# A minibinder on the strand edge of a Streptomyces DUF6299 protein

The starting design, a 93-residue minibinder, sat with its third strand paired along a strand of the target, a DUF6299 family protein from an unclassified Streptomyces. Its helices met a neighbouring target loop. All structures and outcomes described here were computed from models of the interface, not measured.

Target sequence: MATTGPRMALAALAALGATAVFTAPANAAPYGNDIYVSSEAHIAPDGTIHLSGEYHCTAPSPSGAVQIKATIEQEDVRLSIGGGDARCDGEVHDWSAHGTLRLTPTVHAGEALAKAELQEIRFGGGLLPRSIDTVAQDARPVRVIDHR

Starting binder: ERLFKEMDVNVKLKDGIVYVQINIISPGGGEWLEYEQKEPASQAEELYEKYLKIVKEFRKEEDMDEEDKKIFDKFVEKFKKQYEEVLKKIKAQ

Modelled complex:
Amino acid sequence: MATTGPRMALAALAALGATAVFTAPANAAPYGNDIYVSSEAHIAPDGTIHLSGEYHCTAPSPSGAVQIKATIEQEDVRLSIGGGDARCDGEVHDWSAHGTLRLTPTVHAGEALAKAELQEIRFGGGLLPRSIDTVAQDARPVRVIDHR
Amino acid sequence: ERLFKEMDVNVKLKDGIVYVQINIISPGGGEWLEYEQKEPASQAEELYEKYLKIVKEFRKEEDMDEEDKKIFDKFVEKFKKQYEEVLKKIKAQ
């Protein structure tokens, strides 16, 4: 099950609570927010690019929600893709995001830069968002692998 | 399957750079895509020709229903109008 380096298959971190029987959930358990982006991005035969990774987060403020934003930059192009709502229960989860390259074909196999963000969107008492804050991010070189 | 809930485009010229920004929202509502490409104004016509070829091929190759065709064709019309406006500004300089 632990198949990639950036994955937080953190039975060991969950087990941190187990090593401190009655005293250490805060000492042993992961908390806060973190996100990782895989060092590989994949262009599927249908022309969609796929980005993925792992994350964990704690519940947002009562007026907020957490979303995943994945970005790839290559040369003079930037492509951002929504990765969906984050499940902020303190556990490690996988995320994925995909988007078509068929209308934006300049992204190609080779080196690129990827970034993944957990973004907390807070709503005030009104209709408009009060703030959008990046509460965790990861950025790294990636290899784009074309399977077309 | 349905391809689009919304498509939008913004083309602008700033400090000798053409920015092409495309936004797509999928019908399921959970997925979106933002694309930005920057090109020097000197390459604007070449970029325009490239994009026109891309949208023509996409329209030919995809099996779109009537709603997808409406959304896509409106997006292409908006893109052409905005891009041609930028080309006029470049040529007027």
């Amino acid at each position: 099950m632990a198949t990639t380096g950036p994955r937080m298959a953190l039975a060991a971190l969950a087990a941190l609570g187990a090593t401190a029987v009655f005293t250490a959930p805060a000492n042993a358990a992961p908390y806060g927010n973190d996100i990782y982006v895989s060092s590989e991005a994949h262009i599927a035969p249908d022309g969609t690019i796929h980005l993925s990774g792992e994350y964990h987060c704690t519940a947002p403020s009562p007026s907020g929600a957490v979303q995943i934003k994945a970005t790839i930059e290559q040369e003079d192009v930037r492509l951002s893709i929504g990765g969906g709502d984050a499940r902020c229960d303190g556990e490690v989860h996988d995320w994925s995001a995909h988007g078509t390259l068929r209308l934006t074909p300049t992204v190609h196999a080779g080196e690129a830069l990827a970034k993944a963000e957990l973004q907390e969107i807070r709503f005030g008492g009104g209709l408009l968002p009060r703030s959008i804050d990046t509460v965790a991010q990861d950025a790294r070189p990636v290899r784009v692998i074309d399977h077309r | 399957e349905r391809l689009f809930k919304e498509m939008d485009v913004n083309v602008k010229l700033k400090d000798g750079i053409v920015y092409v920004q495309i936004n797509i929202i999928s019908p399921g509502g959970g997925e979106w895509l933002e694309y930005e490409q920057k090109e020097p104004a000197s390459q604007a016509e070449e970029l325009y020709e490239k994009y026109l070829k891309i949208v023509k091929e996409f329209r030919k190759e995809e099996d779109m229903d009537e709603e997808d065709k409406k959304i896509f064709d409106k997006f292409v019309e908006k893109f052409k109008k905005q891009y041609e406006e930028v080309l006029k500004k470049i040529k007027a300089q």

Binder residues Trp32, Glu34, Glu36 and Lys38 made backbone hydrogen bonds with target Gly82, Ser80, Arg78 and Asp76, respectively. Between them, Leu33 and Tyr35 rested against target Leu79. Over the loop, binder Ile54, Phe58 and Phe72 gathered around target Leu103, while Glu61 and Glu62 formed salt bridges with target Arg102.

## Around the target loop

The first step, Ile54→Ala + Glu62→Gln, brought a large predicted loss in binding. Ile54, in the first helix, had lain against target Leu103 and Pro105, and Glu62, in the loop beyond, had paired with Arg102. The variant could not be placed reliably, so its contacts are unknown. Less hydrophobic bulk and a missing charge could each have contributed.

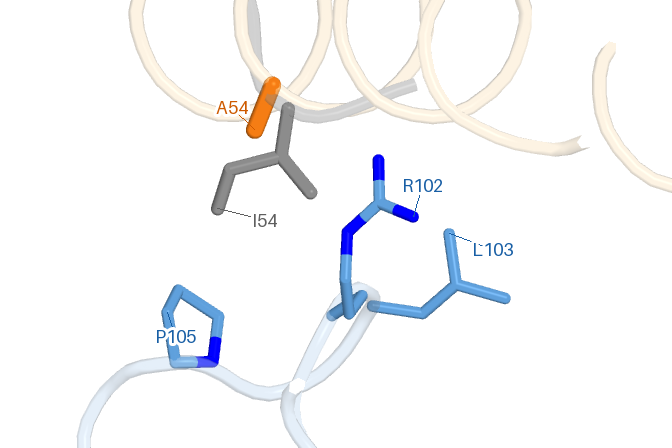
Ile54→Ala overlaid on the earlier pose near target Arg102, Leu103 and Pro105, with the old side chain gray, the new one orange and target residues blue. In every panel, a dashed line is a polar contact in that particular model; only those that persist from model to model count as bonds in the text.

With Glu62→Met + Phe72→Ile, the binder was expected to bind far worse. Again no dependable pose emerged. Methionine cannot form the salt bridge with target Arg102, and isoleucine may not reach from the second helix to target Leu103 as phenylalanine had. The starting design remained the running best.

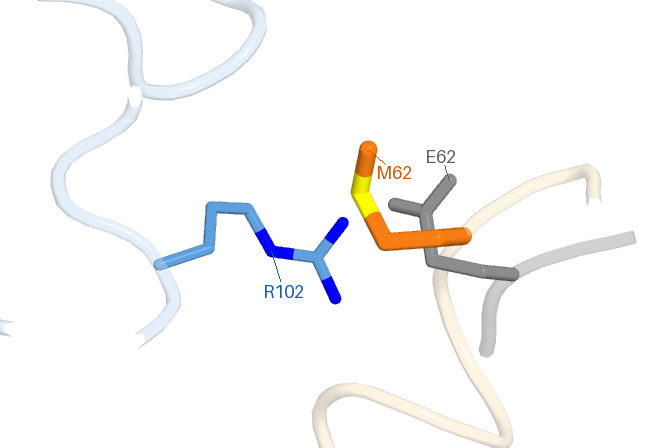
Glu62→Met overlaid on the earlier pose beside target Arg102.

## The binder's sheet and the helix beside it

Judged against the running best, Val11→Ile + Gly29→Pro improved predicted binding, and both mutations were carried forward. Neither position, one in the first strand and one in a loop, touched the target consistently before or after, so contacts do not explain the gain. A better-filled core or a stiffer loop ahead of the pairing strand is possible.

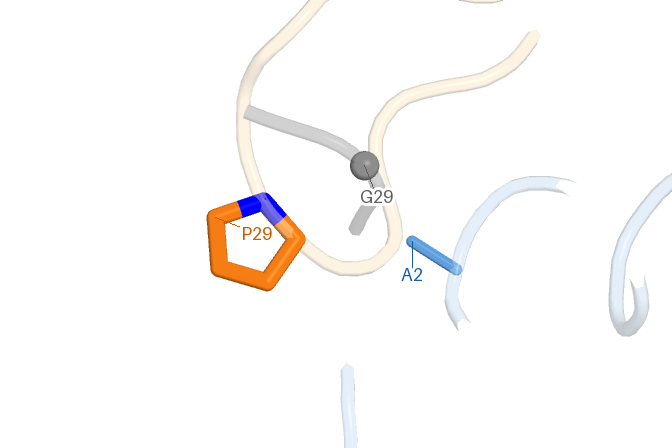
Gly29→Pro with target Ala2, the old binder overlaid on the new pose.

Glu36→Tyr + Lys38→Arg greatly weakened predicted affinity and was dropped. Both positions had been part of the backbone pairing, with target Arg78 and Asp76, and the variant had no trustworthy placement. Tyrosine gives up the salt bridge to Arg78, but the bulk of either new side chain could also have been at fault.

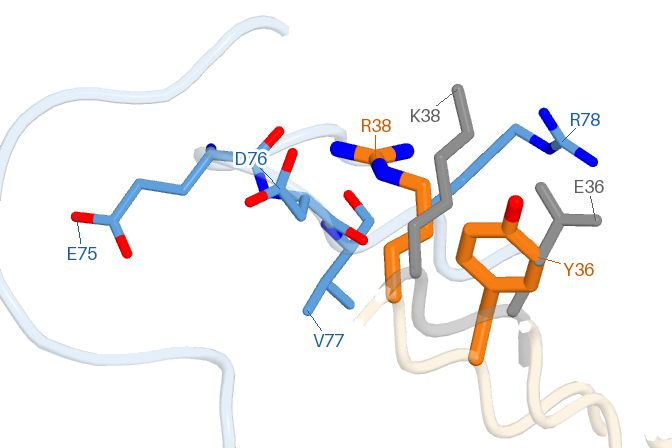
Glu36→Tyr + Lys38→Arg overlaid on the earlier pose beside target Glu75, Asp76, Val77 and Arg78.

For Leu33→Ser + Tyr35→Trp, the computed consequence was a loss. Leu33 had packed against target Leu79 and Gly99, whereas serine only grazed Leu79, Ser80 and Ile81. Tryptophan kept the tyrosine's contacts with target Val77 and Thr104 but lost Leu79 and the hydrogen bond to Thr106. Uncovering hydrophobic Leu79 from both sides was a plausible cost, and the pair was discarded.

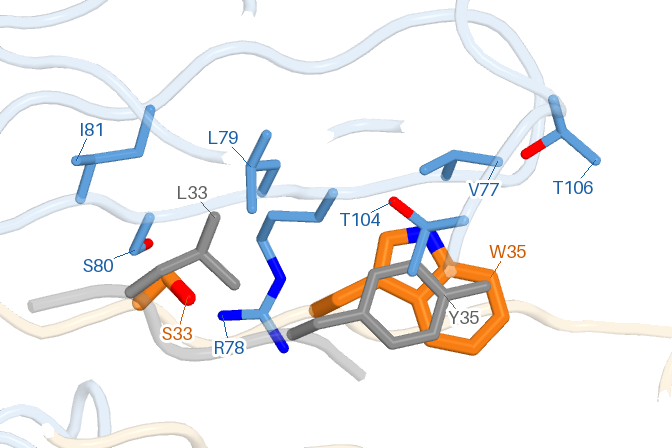
Leu33→Ser + Tyr35→Trp with target Val77 through Ile81, Thr104 and Thr106.

When Glu36→Arg + Phe58→Val was made, modelled binding became far worse. Arg36 kept its backbone bond to target Arg78 but replaced a salt bridge with neighbouring positive charges. In the first helix, Val58 only brushed target Leu101, where the phenyl ring had covered Arg102 and Leu103. Binder Phe72 also lost Leu103. New contacts from binder Phe4 and Ile24 to target Leu101, and a backbone bond from Gly30 to target Gly84, apparently did not compensate.

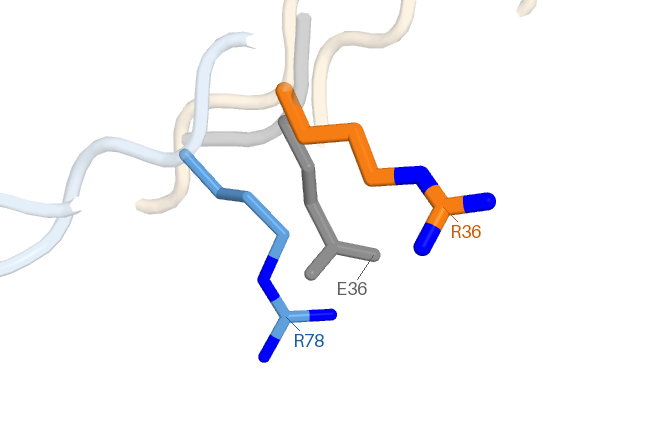
Glu36→Arg beside target Arg78.

Compared with the running best, Lys5→Tyr + Tyr35→Arg sharply diminished predicted binding. Position 5, in the first strand, had no lasting target contact either way. Arg35 lost target Val77, although it still lay against Leu79 and hydrogen-bonded to Thr104 and Thr106. A charge may be unwelcome on this partly hydrophobic patch, but an indirect effect of Tyr5 cannot be excluded.

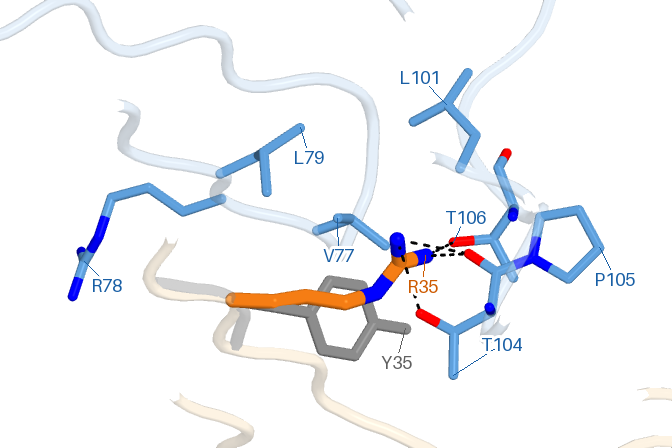
Tyr35→Arg among target residues including Val77, Leu79, Thr104 and Thr106.

Leu33→Met + Val55→Phe improved computed affinity and became part of the running best. Methionine, longer and more flexible than leucine, retained target Leu79 and Gly99 and reached Thr100. In the first helix, Phe55 met target Leu103 where valine had made no regular contact, and binder Lys50 gained target Pro105. Both mutations extended the packing, so neither can take sole credit.

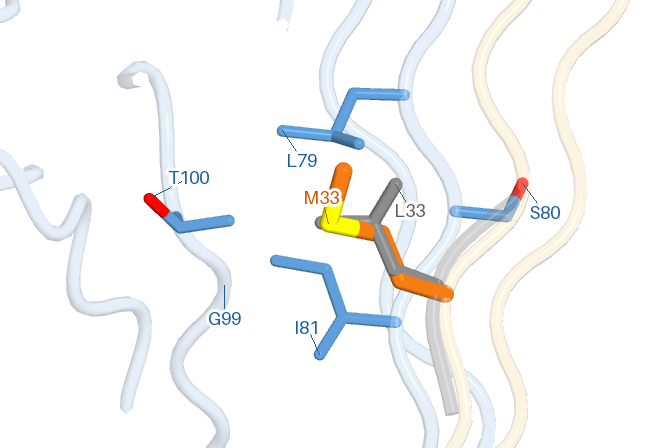
Leu33→Met with target Leu79, Ser80, Ile81, Gly99 and Thr100.

The next step, Glu34→Tyr + Tyr35→Asn, made essentially no difference to predicted binding and was not kept. The bond from position 34 to target Ser80 survived, as a main-chain interaction can. Tyr35 had by now been touching target Val77 and Thr104 and bonding to the Pro105 backbone, whereas Asn35 lay against Leu79 and Thr104. Binder Tyr51 gained target Thr104 while Gln37 lost Val77, so the changes may have cancelled.

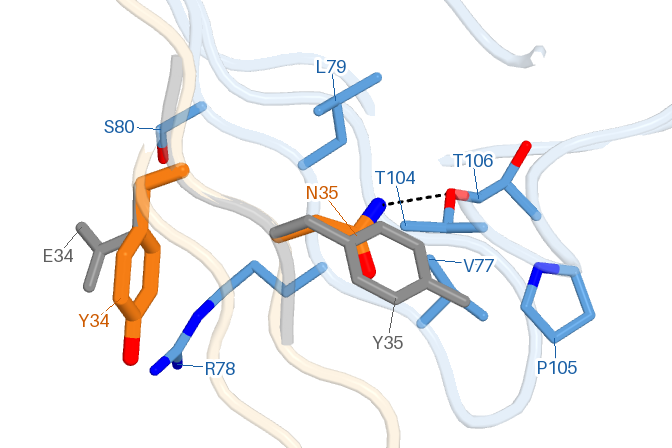
Glu34→Tyr + Tyr35→Asn with target Val77 through Ser80 and Thr104 through Thr106.

## The pairing strand and the helix face over target Leu103

With Lys38→Leu + Phe58→Val, the binder was predicted to bind far worse. Leu38 kept the backbone bond to target Asp76, and Val58 still touched target Arg102 and Leu103. Nearby, however, binder Phe72 lost Leu103 and Lys50 lost Pro105, although binder Ile24 gained Leu103. The smaller valine may have loosened the fit around the target loop.

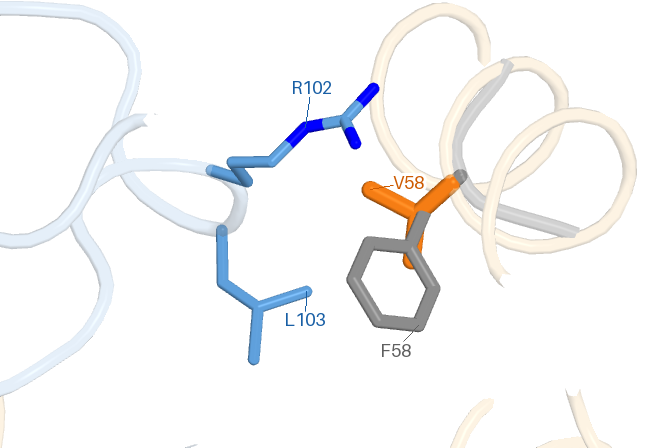
Phe58→Val with target Arg102 and Leu103, the old binder overlaid on the new pose.

Against the running best, Tyr35→Met + Phe58→Leu gave much poorer modelled binding. Met35 lay on target Val77, Leu79 and Thr104 without the hydrogen bond to Pro105. Leu58 retained only target Arg102, and binder Phe4, Ile54 and Phe72 also lost Leu103, while Ile24 picked it up. Hydrophobicity alone seemed insufficient to replace the ring.

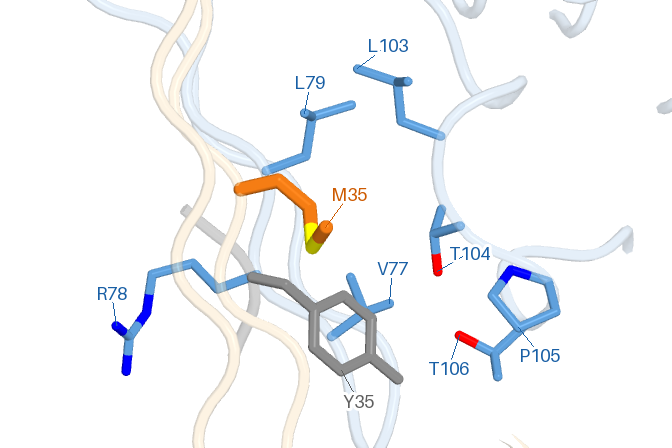
Tyr35→Met with target Val77 through Leu79 and Leu103 through Thr106.

Glu36→Ser + Phe58→Asp severely weakened predicted affinity and left no reliable pose. Serine cannot make the salt bridge with target Arg78. Aspartate put a charge where a ring had covered target Leu103, which was probably the greater penalty.

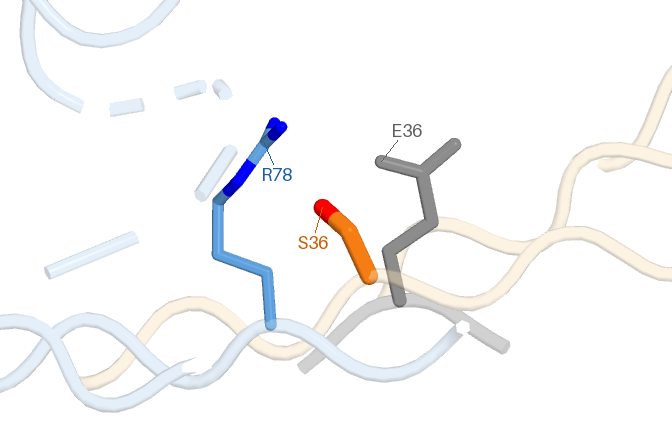
Glu36→Ser beside target Arg78.

Met33→Gln + Ile54→Met produced a computed loss in binding. Gln33 kept target Leu79 and Gly99 and exchanged packing against Thr100 for a hydrogen bond to its backbone. Met54 added target Arg102 to Leu103 and Pro105, but binder Phe4 and Phe58 lost Leu103, and Lys50 lost Pro105. Either the polar amide or the disturbed loop packing could account for this.

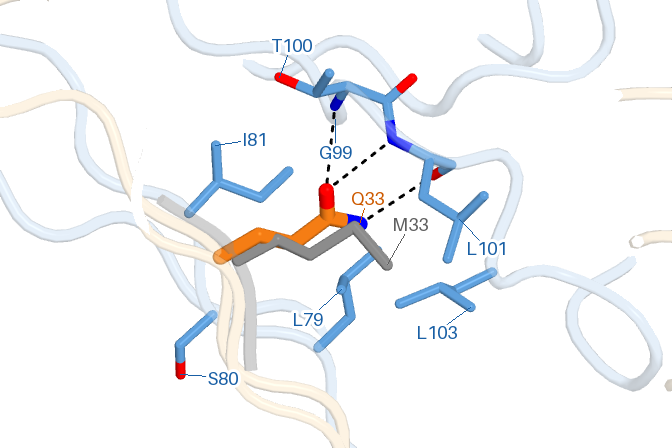
Met33→Gln among target residues including Leu79, Gly99 and Thr100.

Once Lys38→Asn + Phe58→Glu was introduced, expected binding was far worse, and the running best again stood. Asn38 preserved the backbone bond to target Asp76. Glu58 touched target Leu101 and Arg102 and bonded to the latter's backbone, but left Leu103, as did binder Phe4. Binder Met33 shifted from target Thr100 to Leu101, and Tyr35 from Thr104 to Leu79. The new polar contact seemed a poor exchange for aromatic packing.

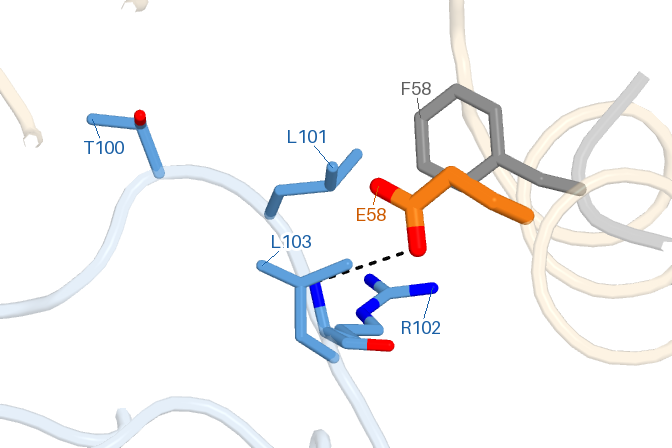
Phe58→Glu with target Thr100, Leu101, Arg102 and Leu103.

## The strand end near target Asp76

Relative to the running best, Gln37→His + Leu47→Met improved predicted binding, and both were kept. Glutamine had touched target Val77, and the histidine ring covered Asp76 as well. Binder Lys38 also settled against Asp76. In the first helix, Met47 packed against target Pro105, which leucine had only skimmed. Closer packing at either site may explain the gain.

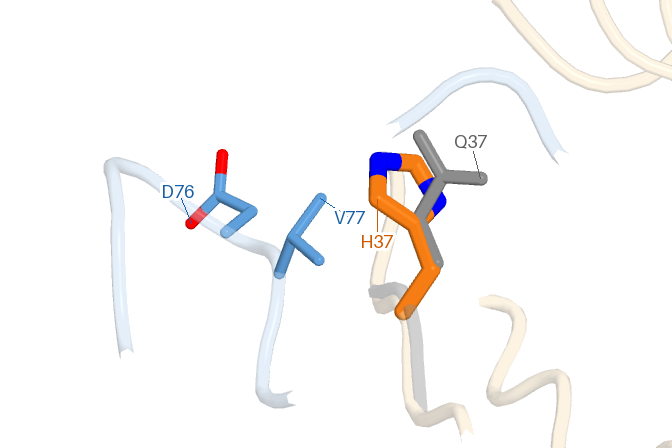
Gln37→His with target Asp76 and Val77, the old binder overlaid on the new pose.

Glu36→Gln + Lys38→Glu left computed affinity about as it was and was not adopted. Both backbone bonds persisted. Gln36 still lay along target Arg78 without the salt bridge, and Glu38 no longer packed against target Asp76. The salt bridge therefore looked dispensable, at least in this combination.

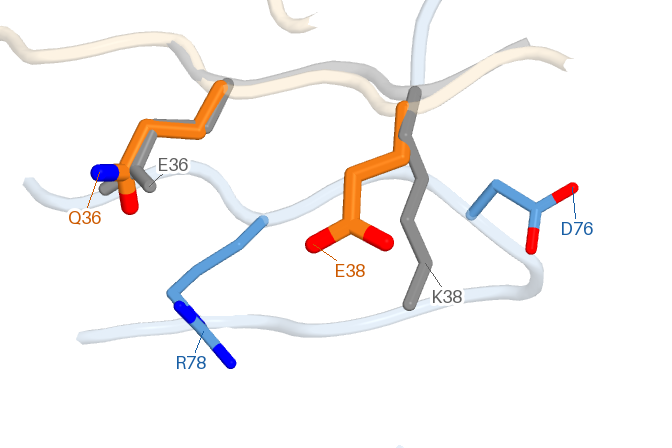
Glu36→Gln + Lys38→Glu with target Asp76 and Arg78.

## The whole interface

The best design overall carried Val11→Ile + Gly29→Pro + Leu33→Met + Gln37→His + Leu47→Met + Val55→Phe. It was predicted to bind far better than the start, with a confidently modelled interface.

Final binder: ERLFKEMDVNIKLKDGIVYVQINIISPGPGEWMEYEHKEPASQAEEMYEKYLKIFKEFRKEEDMDEEDKKIFDKFVEKFKKQYEEVLKKIKAQ

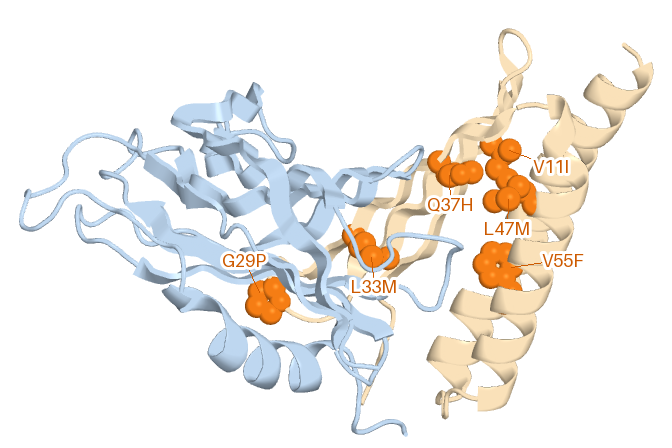
The final complex, with the target pale blue, the binder pale orange and side chains that differ from the start as orange spheres.

The predictions favor a binder strand whose backbone, at positions 32, 34, 36 and 38, pairs with the target from Gly82 to Asp76. Along it they favor a long nonpolar side chain at 33 over target Leu79, and accept tyrosine or asparagine at 35 and glutamate or glutamine at 36. His37, Met47, Phe55, Ile11 and Pro29 all accompanied gains, although the last three were not among the final target contacts. Since mutations always came in pairs, each individual preference is an inference.

Over the target loop, the predictions favor a hydrophobic enclosure for Leu103, built from binder Phe4, Ile54, Phe58 and Phe72, with packing against target Pro105 and acidic residues at 61 and 62 facing target Arg102. They argue against polar residues at 33, arginine at 35 or 36, and shrinking the side chains around Leu103. Most consistently, they favor keeping Phe58, since every variant that replaced it fared far worse.